A binder for this Imm1 family immunity protein faces a mixed surface, where greasy side chains lie among acidic and polar ones across strands and loops. Covering the former sheds water favorably, but covering the latter has a cost unless they find new partners.

Target sequence: MAAYYRNEHGESPVALRSPADVDNLIDELLGDRSENVAVLHSLERPLMPAGVPDHELMVGADGGLRGGVLAFMDDGNFVSLGPGGGRGEVIYSIMGNVAEFPERSEIPIMLVRQAVKQFLSSAGKRPACIEWQVPEIW

Starting nanobody (VHH): EVQLVESGGGVVQPGRSLRLSCAASGFTFRFYRDHWVRQAPGKGLEWIGNILEESIIFYNPSLKSLVTISRDDSTNTLYLQMNSLRAEDTAIYYCARSRSVKLNPDYWGKGTLVTVSS

Every structure and binding outcome here is computed, and none is measured. Numbering is sequential along each chain rather than by an antibody scheme. Each trial mutates the incumbent, the best binder so far.

## Trial 1

Problem: Relative to the starting design, would R33N+E53L+V101T be expected to raise or lower binding?

Solution: Lower it sharply, most likely. Originally, binder Arg33 forms a salt bridge with target Glu56, binder Glu53 hydrogen-bonds to target Asn97, and binder Val101 rests against target Pro53, His55 and Glu56. The variant cannot be placed reliably, so its contacts are unknown, and no single mutation can be blamed.

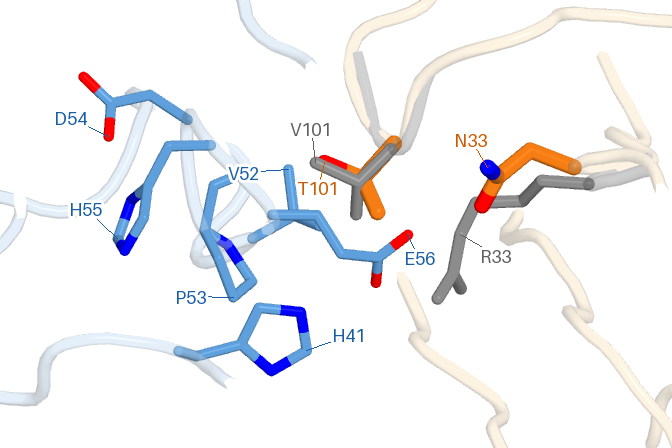
V101T and R33N are laid onto the earlier pose near target Pro53, His55 and Glu56, with old side chains gray, new ones orange and target residues blue. Dashes in these pictures mark polar contacts in a single prediction; the text counts only contacts that most of the models share.

## Trial 2

Problem: Does R30T+I56L weaken predicted binding?

Solution: No, it strengthens it, and both mutations carry forward. In CDR1, Arg30 lies against target Asn97, whereas Thr30 only grazes target Val98. In CDR2, Leu56 keeps isoleucine's contacts with target Tyr4 and Met95 but drops Val39. Binder Leu52 and Ser55 gain contacts with target Ile94 and Asn7, respectively. CDR2 may sit better, though neither mutation earns the credit alone.

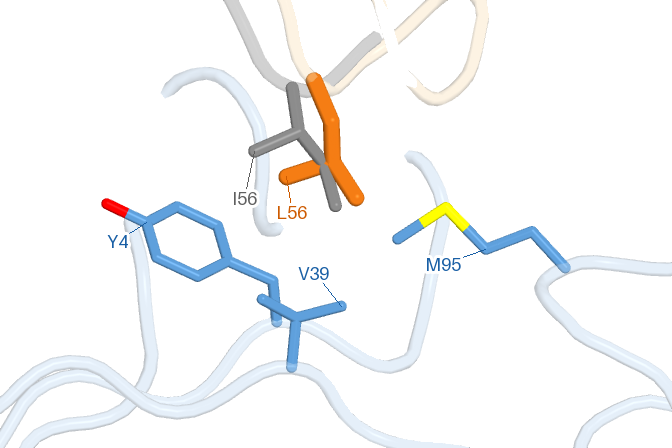
I56L is shown beside target Tyr4, Val39 and Met95.

## Trial 3

Problem: Would R33H strengthen the binder's modelled grip?

Solution: Yes, it would, and His33 joins the incumbent. Arginine's salt bridge with target Glu56 gives way to a hydrogen bond and packing against the same residue. A compact polar ring may suit this spot better than a long charged chain.

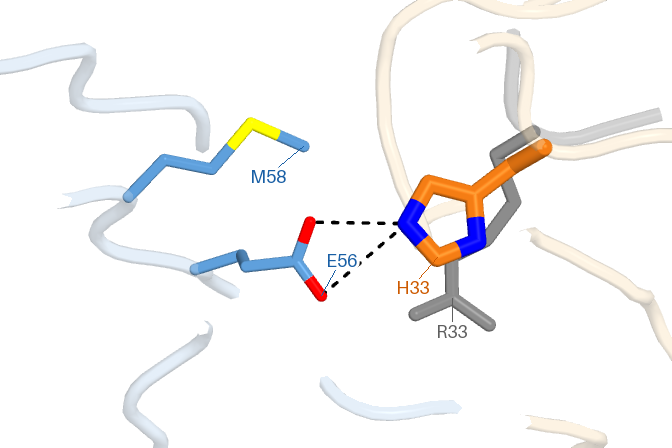
R33H is shown with target Glu56 and Met58.

## Trial 4

Problem: Does E53T+S55A+F58W do anything to binding at all?

Solution: Yes, it strengthens predicted binding, so all three are kept. Binder Thr53 retains contact with target Ile94 and Met95 but loses glutamate's hydrogen bond to Asn97. Binder Ala55 still touches target Asn7, without serine's hydrogen bond. Binder Trp58 meets target His41, where phenylalanine also reaches Tyr4. Removing a charge from beside greasy residues may help, but the contributions cannot be separated.

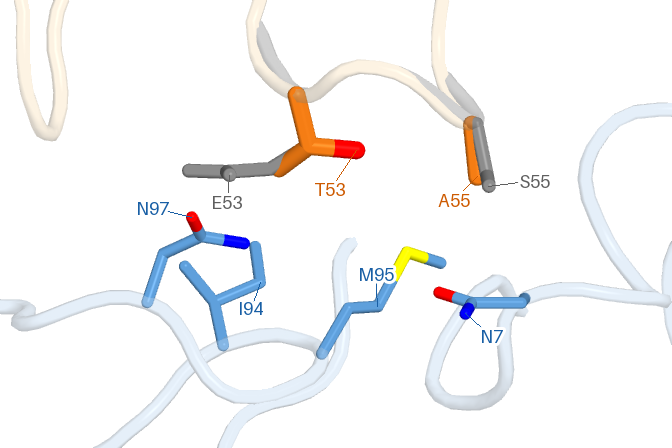
E53T and S55A appear with target Asn7, Ile94, Met95 and Asn97.

## Trial 5

Problem: Would T53S+N104F be expected to raise or lower binding?

Solution: Lower it greatly, most likely. Lacking threonine's methyl group, binder Ser53 loses target Ile94 and only brushes Met95. Binder Asn104 skims target Asp74, while Phe104 finds no lasting partner. Lost packing is a plausible cause, although either mutation could be responsible.

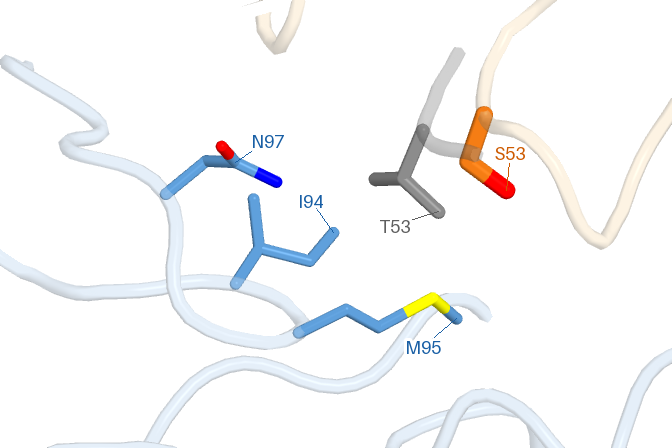
T53S is shown near target Ile94, Met95 and Asn97.

## Trial 6

Problem: Does F31L weaken binding?

Solution: No, predicted binding looks unaffected, and the incumbent keeps Phe31. Leucine preserves the ring's contacts with target Met58, Ala99, Phe101 and Trp138 while losing Ile94 and Glu100. This patch apparently accepts hydrophobic bulk without requiring an aromatic ring.

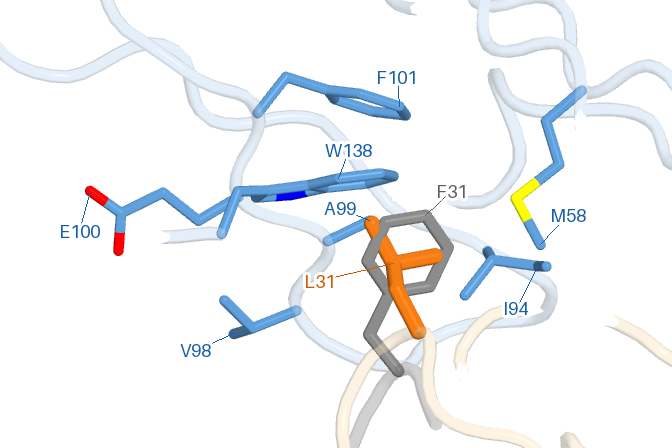
F31L appears among target Met58, Ile94, Ala99, Phe101 and Trp138.

## Trial 7

Problem: Would T30F+L56I+V101Y tighten the binder's hold?

Solution: No, the modelled hold is much weaker. Binder position 30 trades target Val98 for Ala99, binder Ile56 adds target Val39, and binder Tyr101 adds target Val52 and His55. However, packing disappears between binder Phe31 and target Ile94, and between binder His33 and target Glu56. The larger rings may displace useful contacts, though no mutation is tested alone.

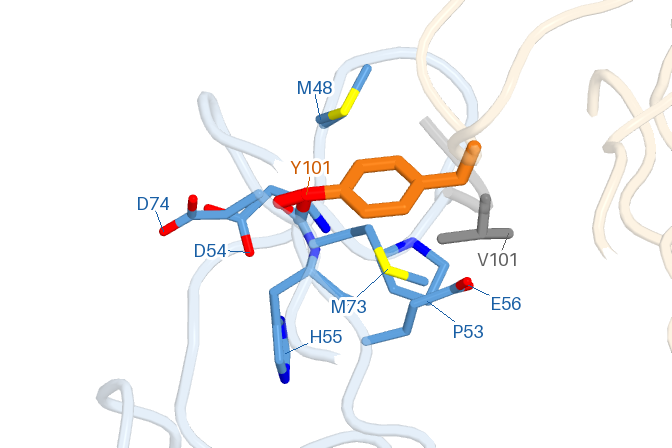
V101Y is shown with target Pro53, His55 and Glu56.

## Trial 8

Problem: Does Y32R make any difference to binding?

Solution: Yes, it severely weakens predicted binding. In CDR1, Tyr32 hardly reaches target Trp138, whereas Arg32 lies against it. The binder shifts, making new contacts through its Phe27 and Phe29, while its Phe31 loses target Ile94, Ala99 and Glu100. The rearrangement seems to cost more than it returns.

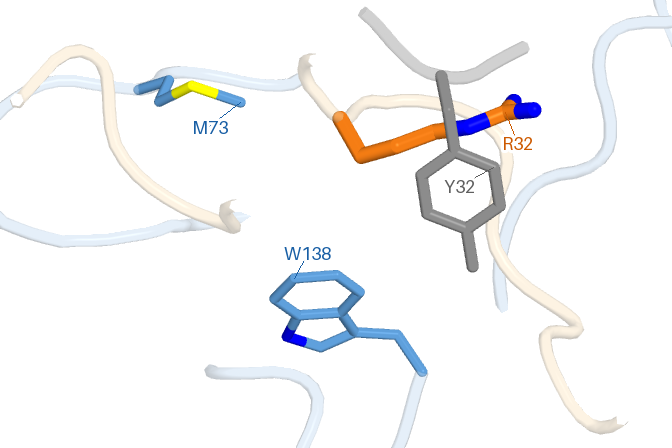
Y32R appears beside target Met73 and Trp138.

## Trial 9

Problem: Against the incumbent, is T53F+A55S+K102R expected to raise or lower binding?

Solution: Lower it, most likely by a wide margin. Binder Phe53 adds target Val39, and binder Ser55 has only a faint contact with target Asn7. In CDR3, Arg102 keeps lysine's salt bridge to target Asp75 and adds one to Asp54, but approaches the target's positive Arg45. Repulsion or crowding could explain the loss.

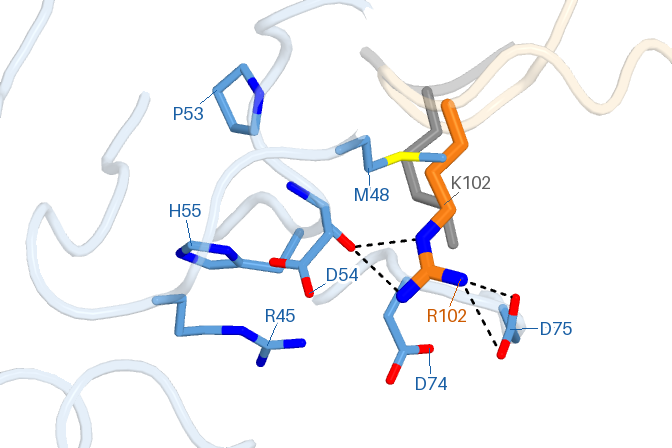
K102R is shown among target Arg45, Asp54, Asp74 and Asp75.

## Trial 10

Problem: Does H33E weaken computed binding?

Solution: Yes, it does. The binder's histidine hydrogen-bonds to target Glu56, while glutamate instead brings a negative charge close to that acid. Trading a polar partner for repulsion probably accounts for the decline.

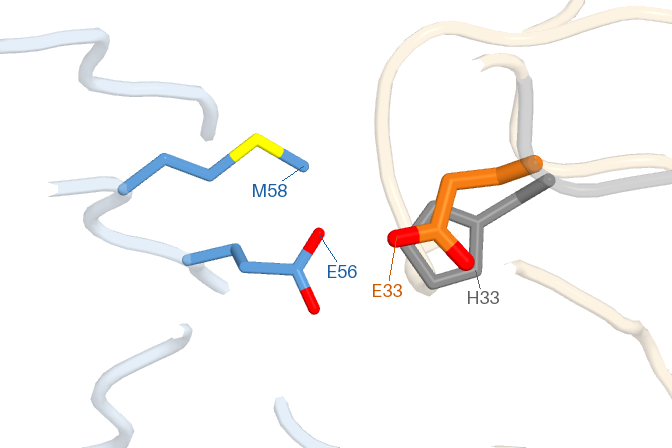
H33E appears with target Glu56 and Met58.

## Trial 11

Problem: Would R99D strengthen the binder's grip?

Solution: No, the predicted grip weakens greatly. In CDR3, Arg99 stretches along target Met73, Asn77 and Trp138. Aspartate hydrogen-bonds to Asn77 but loses the other two. Arginine's reach probably matters, and a negative charge may also suit this acidic surface poorly.

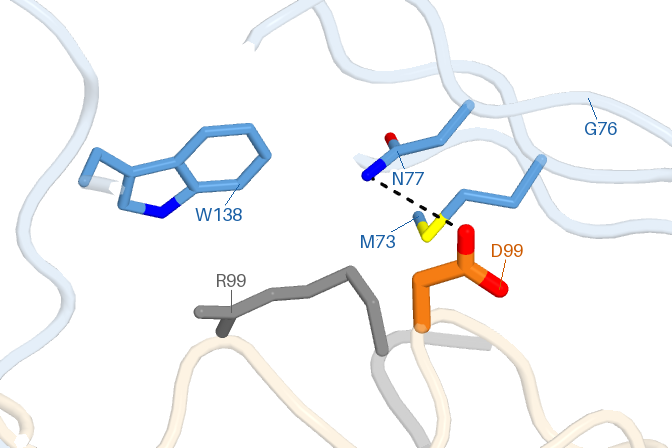
R99D is shown near target Met73, Asn77 and Trp138.

## Trial 12

Problem: Does A55S do anything to binding?

Solution: Not really, it is predicted to be neutral, so the binder keeps Ala55. Serine maintains contact with target Asn7 and adds a hydrogen bond, which may merely repay the cost of taking its hydroxyl out of water.

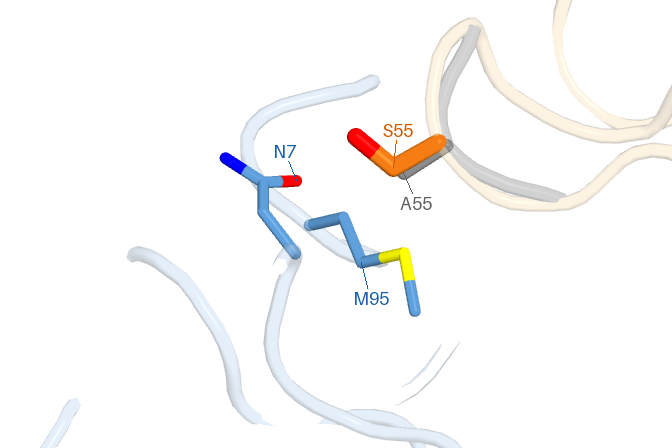
A55S appears beside target Asn7 and Met95.

## Trial 13

Problem: Would T53F be expected to raise or lower binding?

Solution: Lower it steeply, most likely. Phenylalanine keeps threonine's contacts with target Ile94 and Met95 and adds Asn97. Elsewhere, the binder loses packing against target Glu100 and Asn77, along with a hydrogen bond to the backbone of target Asp74. The ring may be too bulky to let the other loops settle. This mutation alone could therefore explain trial 9, leaving the effect of K102R unresolved.

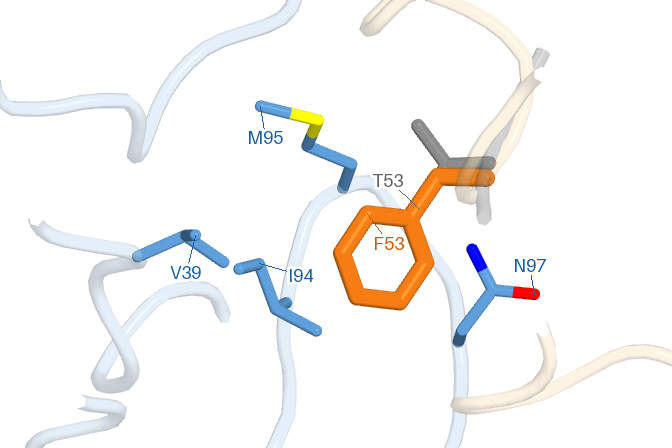
T53F is shown with target Val39, Ile94, Met95 and Asn97.

## Trial 14

Problem: Does H33L weaken predicted binding?

Solution: Yes, drastically. No reliable bound arrangement emerges, so there are no new contacts to inspect. Leucine cannot replace histidine's hydrogen bond to target Glu56, and might cover that charge without offering it a partner.

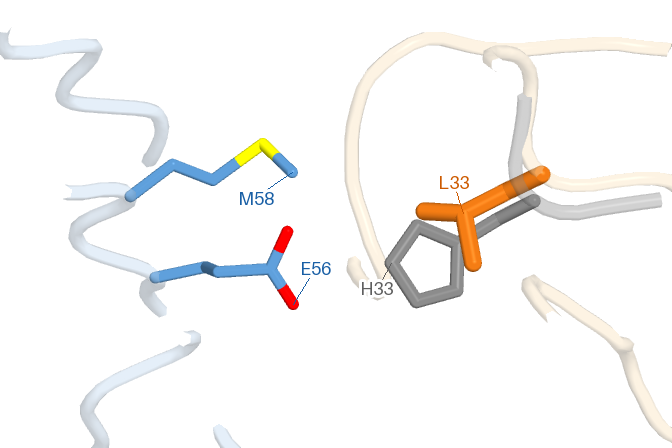
H33L appears near target Glu56 and Met58.

## Trial 15

Problem: Would L52I+S100D strengthen the binder's hold?

Solution: No, the computed hold is far weaker. Binder Ile52, like leucine, only grazes target Val39, Met58 and Ile94, and now also brushes Glu56. Binder Asp100 touches target Met73, as serine does. These contacts do not explain the drop, though added negative charge near the target's acids is one possibility.

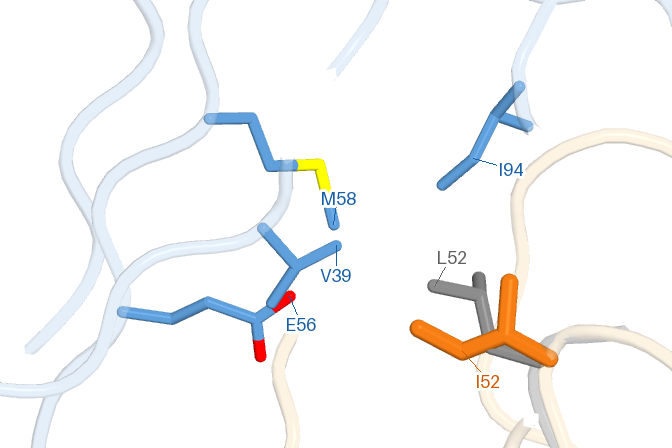
L52I is shown with target Val39, Glu56, Met58 and Ile94.

## What the predictions favor

The best design is that of trial 4, carrying R30T+R33H+E53T+S55A+I56L+F58W. It is predicted to bind far better than the start, with a confidently modelled interface.

Final sequence: EVQLVESGGGVVQPGRSLRLSCAASGFTFTFYHDHWVRQAPGKGLEWIGNILTEALIWYNPSLKSLVTISRDDSTNTLYLQMNSLRAEDTAIYYCARSRSVKLNPDYWGKGTLVTVSS

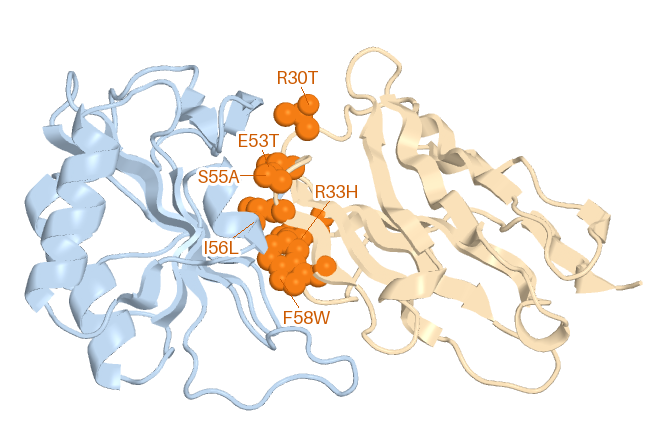
The final complex shows the target in pale blue and the binder in pale orange, with side chains that differ from the start as orange spheres.

In CDR1, the predictions favor a hydrophobic residue at 31, phenylalanine or leucine, against target Met58, Phe101 and Trp138. At binder position 33, histidine is the best partner tried for target Glu56.

In CDR2, they favor a compact threonine at 53 against target Ile94 and Met95, and accept alanine or serine at 55. Binder Leu56 covers target Tyr4 and Met95, and binder Trp58 meets target His41, although their individual benefits are untested. Framework Trp47 adds contact with target Ala50 and Val52.

In CDR3, the favored design keeps the long Arg99 along target Met73, Asn77 and Trp138, the small Val101 against target Pro53 and Glu56, and the positive Lys102 paired with target Asp75.

The predictions argue against giving the binder arginine at 32, glutamate or leucine at 33, phenylalanine at 53, or aspartate at 99. They also counsel caution with extra bulk, since a contact gained at one position can come with losses across the interface.